How can a small protein hold on to a surface that is greasy in one patch and charged in the next? The target here, a YdhG-like domain-containing protein from Actinomycetes, poses that problem. The binder is a 75-residue minibinder, a bundle of three helices.

Target sequence: MTTIDELVAGLDDERRETATRLCTLLDSALPEASARVYHGHPVWLDEARPVAGFKPFPRYVTFMIWNAEPIDDTSGTLVPGARMSTVKYAAAEEIDEALVRDWLARSAGVRGA
Starting binder sequence: MREEILEEIEEMYRKVKRKFEKFKKKNSGPVVDELYLKMLELSYLRDAIEEENSEKLIKLFRKARREILAFMKKN

A model of the two together, with the target as the first chain:
Amino acid sequence: MTTIDELVAGLDDERRETATRLCTLLDSALPEASARVYHGHPVWLDEARPVAGFKPFPRYVTFMIWNAEPIDDTSGTLVPGARMSTVKYAAAEEIDEALVRDWLARSAGVRGA
Amino acid sequence: MREEILEEIEEMYRKVKRKFEKFKKKNSGPVVDELYLKMLELSYLRDAIEEENSEKLIKLFRKARREILAFMKKN
């Protein structure tokens, strides 16, 4: 069984820096979530339901967020998908942490009513 | 009816996986990555439909299936 730490440690330098920044951000933003490797990539889950995660690829890290319908993404950065919306980060500097926290707060509103 | 949808998801997953494996051998670019993401989307749809019987989720799957087939035909 691979842990998130083991998966991230195996990445090249640029992917590892981006992934590490996302782990720190998601741990902070989702303190109640369980974080583990799920379907082969890091995922933060709320009672077994995915909330956020990421998948490293050779040239970028794809960030993922579930329940994105209530997000009014005025930046137009999120790409809608069937279950999760995504954005690609080619470097850690591309992560707008305040924006990501806002997305996460808005997606949580679906569960809270 | 749920079992029929789950079988359709598994069939679609296998189609995407076959194309992913062929492209991975020839190409490490964005198409390979997008095929992988579509496999993930199908996996998450399967998880959700297994957990709850939802017409909304079935409609989301059918829309995703159409979009994935179009993507694979174009590439």

The site lies mostly on the target's strands. Target Tyr38, Phe57, Tyr60 and Trp66 offer aromatic rings that reward close, nonpolar cover. Around them sit target Arg49, Lys55, Arg83 and Lys88, all positively charged, and His39 and His41, which can hydrogen-bond. A binder has to cover the rings without leaving polar groups unsatisfied. Helix 2 of the binder, which starts near residue 30, faces most of this surface.

Every structure and every verdict on binding below comes from computation; none has been measured at the bench.

## Leu37→Val + Tyr44→Leu

Both residues sit on helix 2. In the starting design, Leu37 covers target Phe57 and Thr62. Tyr44 lies among target Tyr38, His39, Pro50, Trp66, Arg83 and Met84, and hydrogen-bonds to His41. Both mutations leave smaller, purely nonpolar side chains.

The mutant falls far behind in the prediction, so the starting design remains the best design so far. The model finds no reliable docked arrangement, and new contacts cannot be read. Losing the tyrosine's ring and hydroxyl may matter, but the two mutations are not separated.

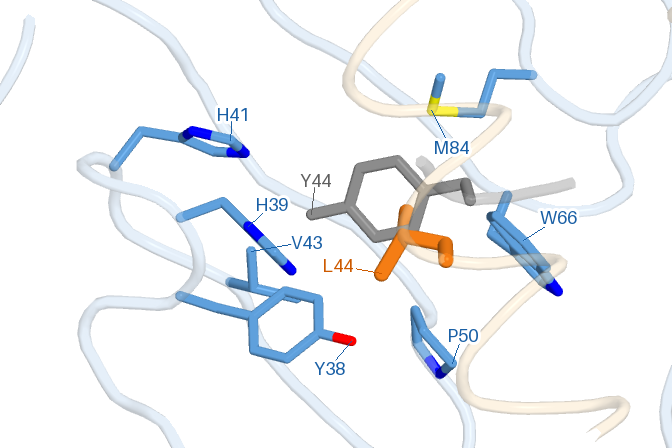
Tyr44→Leu, with the old side chain in gray, the new one in orange and target residues, including Tyr38, His41 and Trp66, in blue. Throughout, dashed lines are the polar contacts of just the one model drawn; only those that persist from model to model count as bonds in the text.

## Glu41→Asp + Leu57→Met

Glu41, on helix 2, rests against target Met84. Leu57, on helix 3, only grazes target Arg83. The first mutation shortens an acid by one carbon; the second swaps one nonpolar side chain for another.

This mutant underperforms in silico, plainly though not drastically, and is set aside. Asp41 now hydrogen-bonds to the backbone of target Ala82 and Arg83 and touches Ala82, but the Met84 contact is gone. Met57 still only grazes Arg83. The shorter acid's reduced reach is a possible cause, not an isolated one.

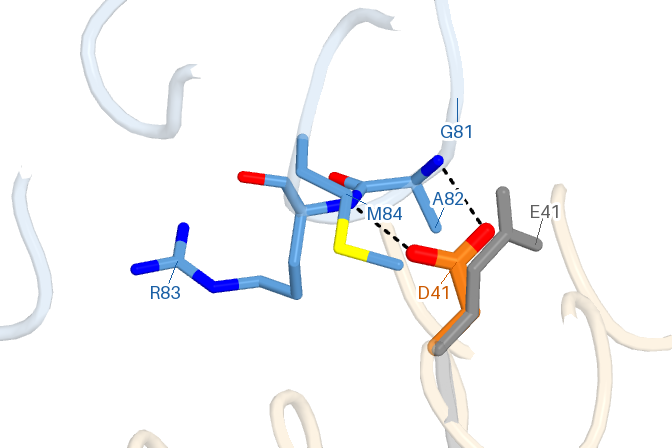
Glu41→Asp beside target Gly81, Ala82, Arg83 and Met84.

## Tyr36→Glu

Tyr36, on helix 2, lies over target Lys55 and Phe57. The mutation replaces its ring with a negative charge, which might pair with the lysine but has little to offer the phenylalanine.

The mutation is expected to hurt badly, and the best design so far is unchanged. With no dependable pose, the fate of the contacts is unknown. A plausible reason is that a charged group is a poor partner for the greasy ring of Phe57.

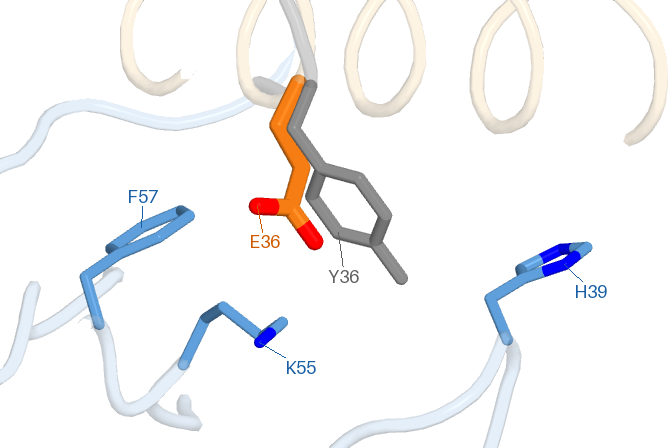
Tyr36→Glu, laid onto the earlier design's pose, near target His39, Lys55 and Phe57.

## Asp33→Gln

Near the start of helix 2, Asp33 touches target Phe57 and Tyr60 and hydrogen-bonds to Tyr60. Glutamine is longer and still polar, but it carries no charge.

In the prediction the mutant comes out far behind, and Asp33 stays. Yet Gln33 keeps the old contacts, adds one with Lys88 and hydrogen-bonds to both Tyr60 and Thr62. Elsewhere, Glu41 and Tyr44 lose their contacts with Met84, while Leu40 gains one with Met64. The local contacts do not explain so large a drop; the lost negative charge, in a region that includes Lys88, may contribute.

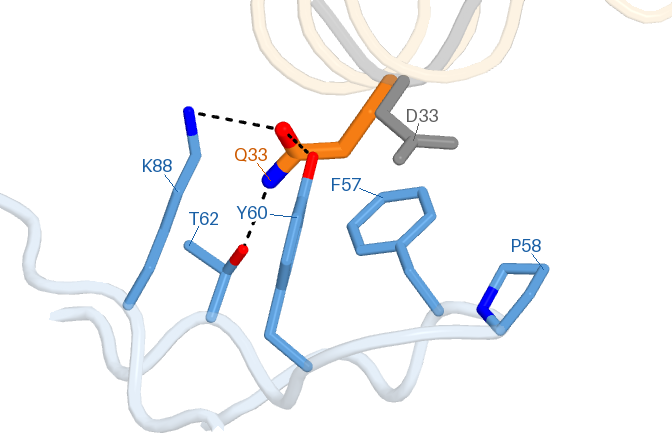
Asp33→Gln among target Phe57, Pro58, Tyr60, Thr62 and Lys88.

## Tyr36→Val

Position 36 returns, again starting from Tyr36 against target Lys55 and Phe57. This time the replacement is small and nonpolar.

The mutant runs level with the best design so far in silico, which is no reason to replace it. Val36 gives up Lys55 but still covers Phe57. Set beside the glutamate mutant, this suggests that an uncharged, nonpolar surface against Phe57 matters more here than the full tyrosine ring.

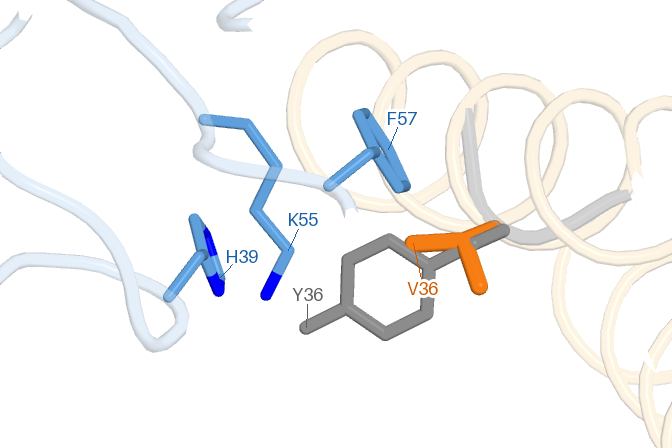
Tyr36→Val near target His39, Lys55 and Phe57.

## Ser28→Trp + Asp47→His

Ser28 sits in a loop and has no lasting contact with the target. Asp47, on helix 2, hydrogen-bonds to target Tyr38 and His39. The mutations place a large aromatic group in the loop and trade the acid for a histidine.

The pair is expected to hurt severely, so neither mutation is kept. Trp28 finds no stable partner on the target, and His47 merely brushes Tyr38, its hydrogen bonds gone. Ser43 also loses His39, though Glu41 gains Ala82. The missing hydrogen bonds are a likely factor, but the tryptophan changed at the same time.

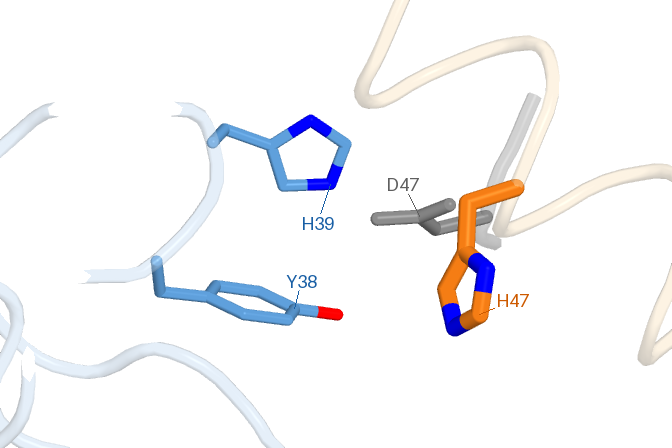
Asp47→His beside target Tyr38 and His39.

## Ser43→Phe

Ser43, on helix 2, makes a small contact with target His39. Phenylalanine brings a much larger, nonpolar ring to the same spot.

The mutant comes out behind in the prediction, by a clear but moderate margin, and Ser43 is retained. Phe43 touches His39, just as serine did, and nothing more. The added greasy bulk probably earns too little in return.

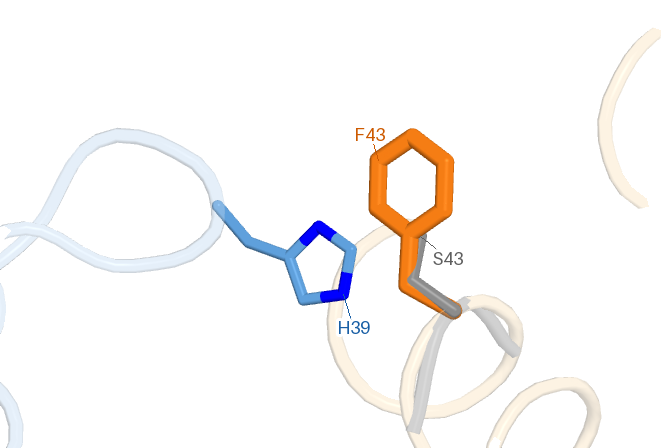
Ser43→Phe beside target His39.

## Glu34→Pro + Glu52→Asp

On helix 2, Glu34 forms a salt bridge with target Lys88. Glu52, in the loop after that helix, has no consistent contact. Proline removes the first acid; aspartate merely shortens the second.

The double mutant underperforms in silico, and the best design so far holds its place. Pro34 has no lasting contact with the target, and neither does Asp52. Losing the charge pair with Lys88 is the simplest explanation, though the mutations were not tested apart.

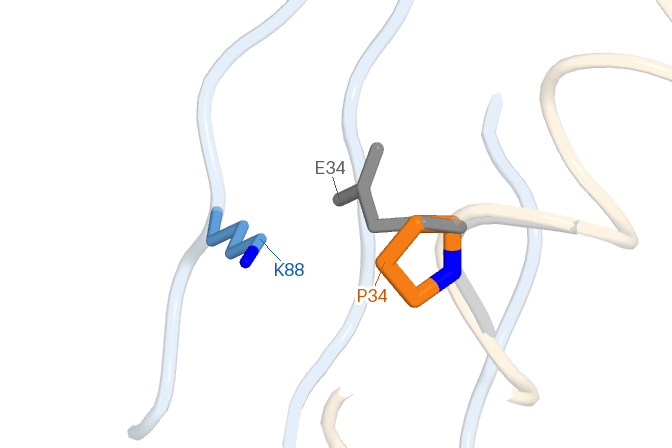
Glu34→Pro near target Lys88.

## Asp33→Val

Asp33, which touches target Phe57 and Tyr60 and hydrogen-bonds to the latter, is now replaced by a nonpolar side chain. Valine could still meet the rings, but it cannot hydrogen-bond.

The prediction puts this mutant far behind, and Asp33 remains. No trustworthy pose emerges, so its contacts stay unknown. Valine, like glutamine before it, lacks aspartate's negative charge, which may be what this position needs.

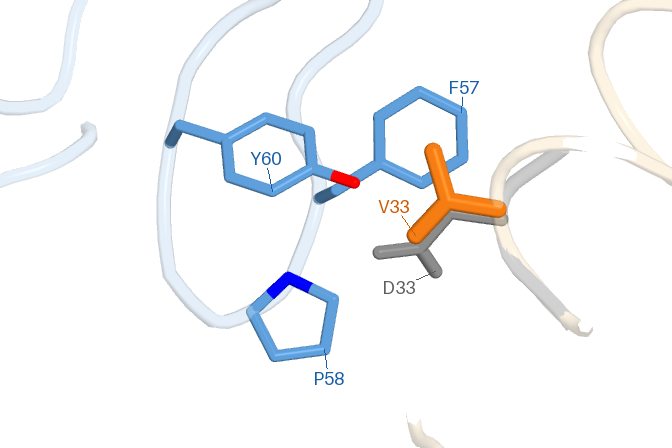
Asp33→Val, laid onto the earlier design's pose, near target Phe57, Pro58 and Tyr60.

## Glu52→Tyr

Glu52, in the loop after helix 2, has no settled contact with the target. The mutation exchanges its charge for a large aromatic ring.

In silico the mutant neither gains nor loses noticeably, and the best design so far is kept. Tyr52 makes no lasting contact either, which fits the flat result: a side chain that meets nothing has little to change.

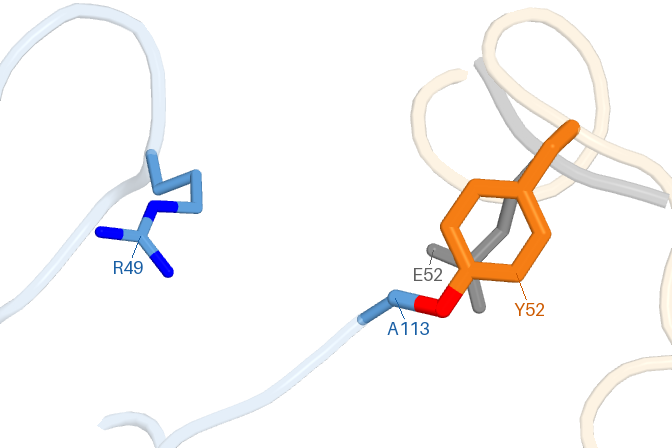
Glu52→Tyr near target Arg49 and Ala113.

## Pro30→Glu + Glu51→Arg

Pro30, at the start of helix 2, has no steady contact with the target. Glu51, near the helix's other end, forms a salt bridge with target Arg49. One mutation introduces an acid; the other reverses a charge that already has a partner.

The mutant outperforms the best design so far in silico and replaces it, so Glu30 and Arg51 are carried forward. Glu30 touches Tyr60 and forms a salt bridge with Lys88. Arg51 hydrogen-bonds to the backbone of Ala48 and Ala113, despite lying close to the like charges of Arg49 and Arg83. Tyr44 also gains contact with His41. The new salt bridge may well help, but the contribution of each mutation is unresolved.

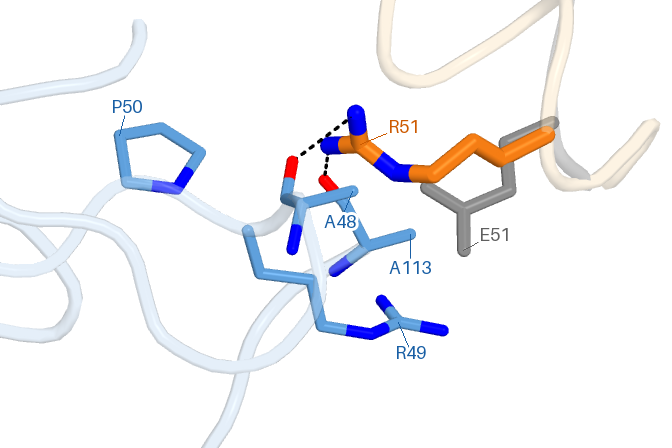
Glu51→Arg near target Ala48, Arg49, Pro50 and Ala113.

## Ser43→Lys

Against the new background, Ser43 still touches target His39. Lysine is long like phenylalanine, but flexible and charged.

The prediction shows no real difference, and Ser43 stays. Lys43 keeps the His39 contact, while Arg51 gains one with Arg49. Lysine can leave its charged end in water, which may be why it is tolerated better than phenylalanine.

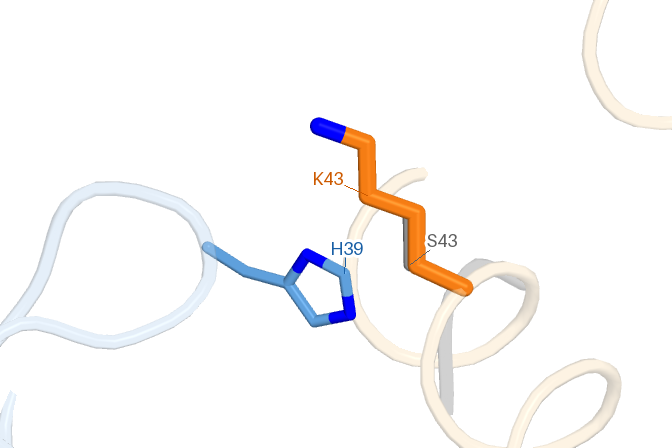
Ser43→Lys beside target His39.

## Leu40→Asn + Tyr44→Ile

Leu40, on helix 2, covers target His41. Tyr44 reaches Tyr38, His39, His41, Pro50, Trp66, Arg83 and Met84, with a hydrogen bond to His41. The mutations make the first side chain polar and strip the second of its ring and hydroxyl.

The pair is expected to hurt greatly and is not adopted. Asn40 hydrogen-bonds to the backbone of His39, and Glu41 gains a salt bridge with Arg83. Ile44, however, keeps only Tyr38, His39, Pro50 and Trp66. The smaller side chain's lost reach and hydrogen bond are probable causes, although Leu40 changed too.

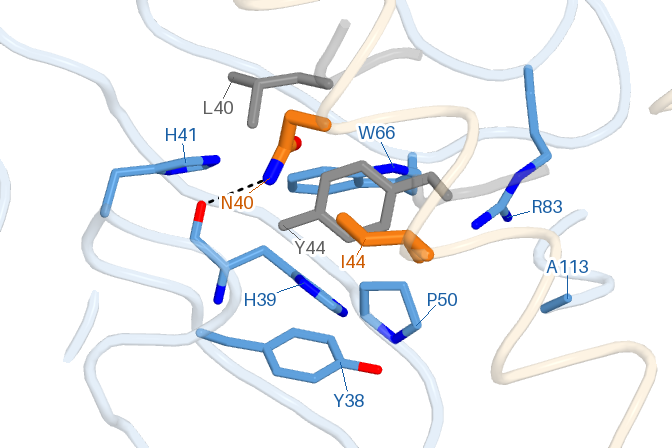
Leu40→Asn + Tyr44→Ile among target residues including Tyr38, His39, His41 and Trp66.

## Asp47→Tyr

Asp47 hydrogen-bonds to target Tyr38 and His39. Tyrosine keeps a polar hydroxyl but adds a bulky ring and loses the charge.

This mutant comes out far behind in the prediction, leaving Asp47 in place. Tyr47 has only a glancing contact with Tyr38 and neither hydrogen bond. Nearby, Ser43 loses His39, Tyr44 loses its packing against His41, and Arg51 loses its hydrogen bond to Ala48. The bulky ring seems a poor substitute for a compact acid.

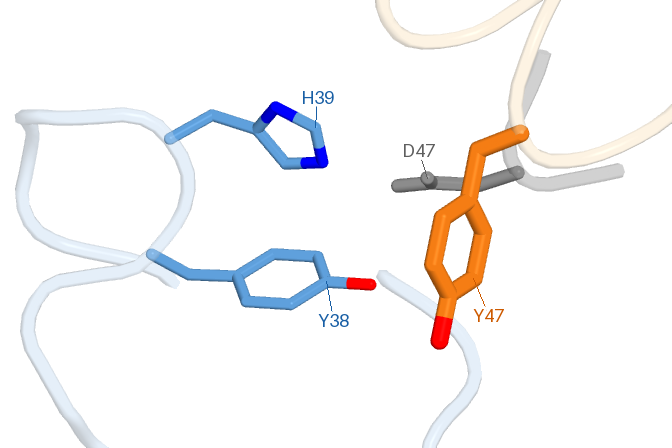
Asp47→Tyr beside target Tyr38 and His39.

## Leu45→Glu + Asp47→Val

Leu45, on helix 2, lies against target Arg83, and Asp47 hydrogen-bonds to Tyr38 and His39. The mutations put an acid beside the arginine and take one away from the tyrosine and histidine.

In silico the mutant underperforms by a wide margin, and both mutations are dropped. Glu45 does form a salt bridge with Arg83, but Val47 only skims Tyr38 and His39. The new charge pair evidently does not make up for the mutant's losses, among which the Asp47 hydrogen bonds are likely important.

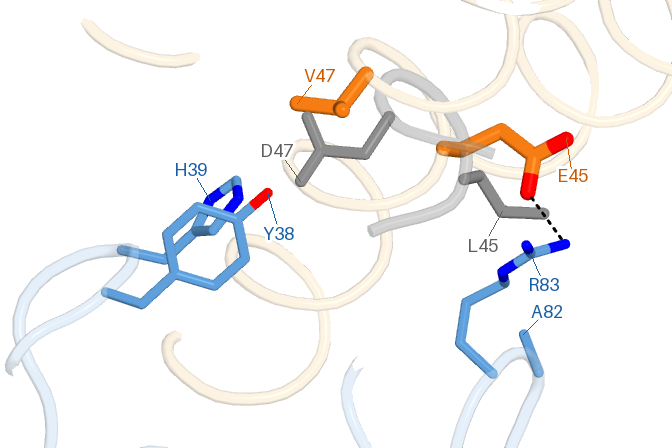
Leu45→Glu + Asp47→Val near target Tyr38, His39, Ala82 and Arg83.

## Leu45→Ile

The same leucine, against target Arg83, now becomes isoleucine: equal in size, still nonpolar, but branched closer to the backbone.

The mutant comes out ahead in the prediction and becomes the best design so far, with Ile45 joining Glu30 and Arg51. Ile45 makes the same Arg83 contact as leucine. Elsewhere, Arg51 gains contact with Arg49, and Leu60 on helix 3 gains Ala82. The altered shape may allow a better fit, but the contacts explain the gain only in part.

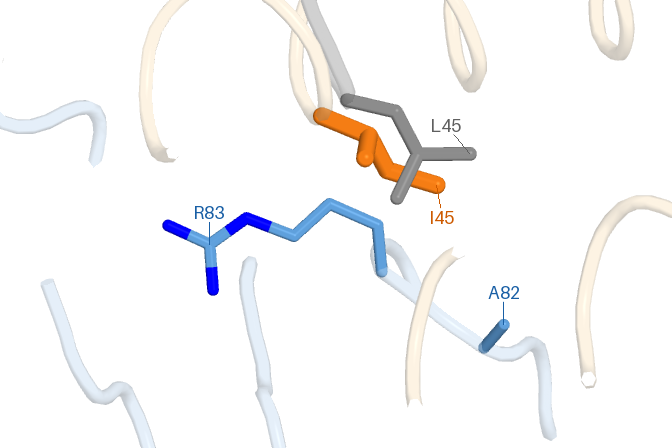
Leu45→Ile near target Ala82 and Arg83.

## Asp47→Glu

Asp47 still hydrogen-bonds to target Tyr38 and His39. Glutamate retains the acid and adds one carbon.

The outcome is a tie in silico, so Asp47 stays. Glu47 keeps both hydrogen bonds and also lies against the same two residues. Glu41 gains Met84, while Ser43 loses His39 and Arg51 its hydrogen bond to Ala48. Keeping the acid probably explains why this mutation is tolerated.

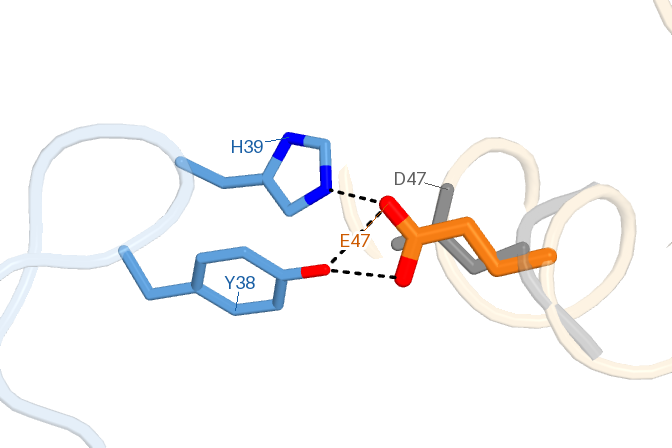
Asp47→Glu beside target Tyr38 and His39.

## Arg14→Glu + Asp47→Glu

Arg14, on helix 1, has no lasting contact with the target; Asp47 makes its usual hydrogen bonds to Tyr38 and His39. The mutant combines a charge reversal away from the interface with the longer acid.

Once more the prediction shows no meaningful change, and neither mutation is carried forward. Glu14 remains without a steady partner, and Glu47 keeps both hydrogen bonds while touching both residues. Glu41 gains Met84 and Ser43 loses His39. A residue that does not meet the target would be expected to have little direct effect.

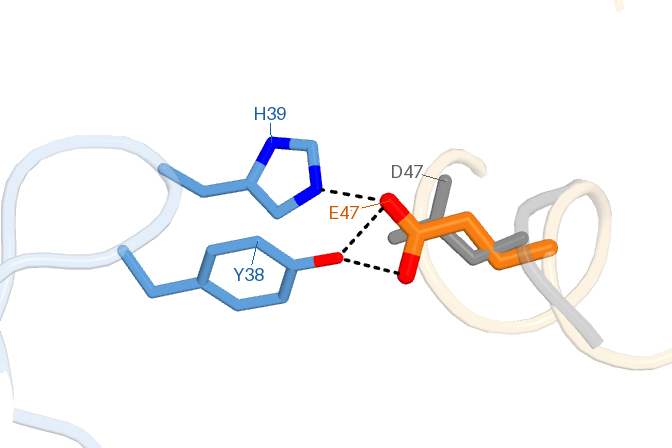
Asp47→Glu, from the mutant with Arg14→Glu, beside target Tyr38 and His39.

## Ser43→Lys + Asp47→Glu

Ser43 touches target His39, and Asp47 hydrogen-bonds to Tyr38 and His39. Here the two substitutions are combined.

The double mutant is also level with the best design so far in silico, which therefore stands. Lys43 keeps the His39 contact, and Glu47 keeps its hydrogen bonds and touches both residues. Glu41 gains Met84, but Arg51 loses its hydrogen bond to Ala48. Both side chains preserve the contacts already present, consistent with a neutral result.

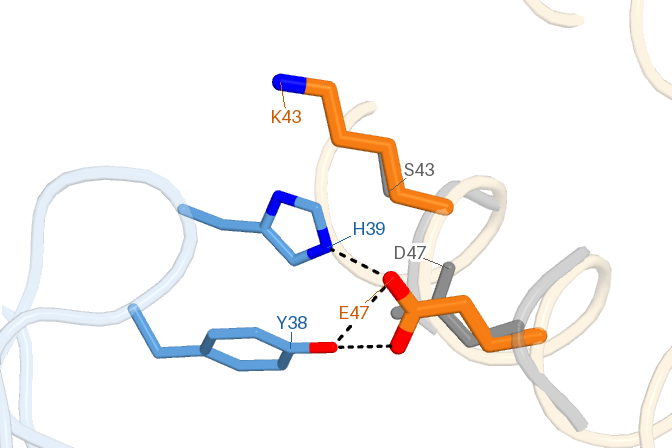
Ser43→Lys + Asp47→Glu beside target Tyr38 and His39.

## What this target wants from a binder

The overall best design is the starting sequence with Pro30→Glu + Leu45→Ile + Glu51→Arg, and it is predicted to be far better than the start.

Final binder sequence: MREEILEEIEEMYRKVKRKFEKFKKKNSGEVVDELYLKMLELSYIRDAIERENSEKLIKLFRKARREILAFMKKN

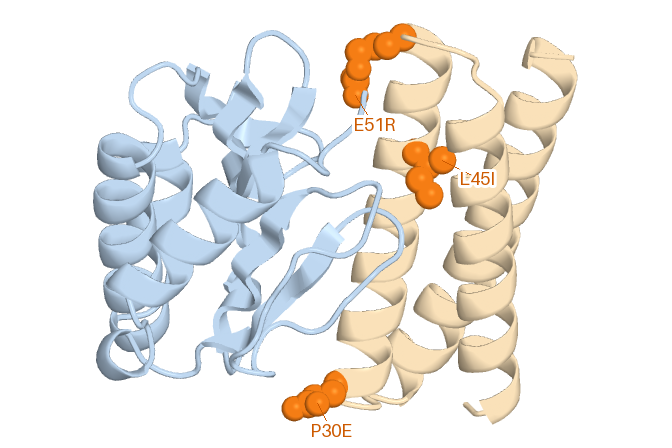
The whole final complex, with the target in pale blue, the binder in pale orange and the side chains that differ from the start as orange spheres.

The predictions favor a helix 2 that alternates acids with nonpolar and aromatic side chains. At its start, acids suit the surface around target Tyr60 and Lys88. Asp33 tolerated neither glutamine nor valine. Glu30 and Glu34 both pair with Lys88 in the final model, though their mutations were tested only in combination.

In the middle, position 36 favors a nonpolar contact with Phe57: valine matches tyrosine, while glutamate fails. Tyr44 is the broadest anchor, reaching Tyr38, His41 and Trp66 among others. Both mutants that replaced it with a smaller nonpolar residue fell far behind, but each carried a second mutation. Leu37 and Leu40 likewise changed only in company, so keeping them is the cautious choice.

Further along, position 47 favors an acid that hydrogen-bonds to Tyr38 and His39. Aspartate and glutamate are equivalent there; tyrosine fails alone, and histidine and valine fail in combinations. Position 45 favors isoleucine against Arg83. Position 43 accepts serine or lysine but not phenylalanine. Arg51 works in the final model through backbone hydrogen bonds, even beside target arginines, though its own share of the gain is unknown.

What the predictions advise against is removing the acids at 33 or 47, placing a charge over Phe57, or adding greasy bulk that gains no new contact. A new salt bridge is no guarantee either: the one formed by Glu45 came in a mutant that fell far behind.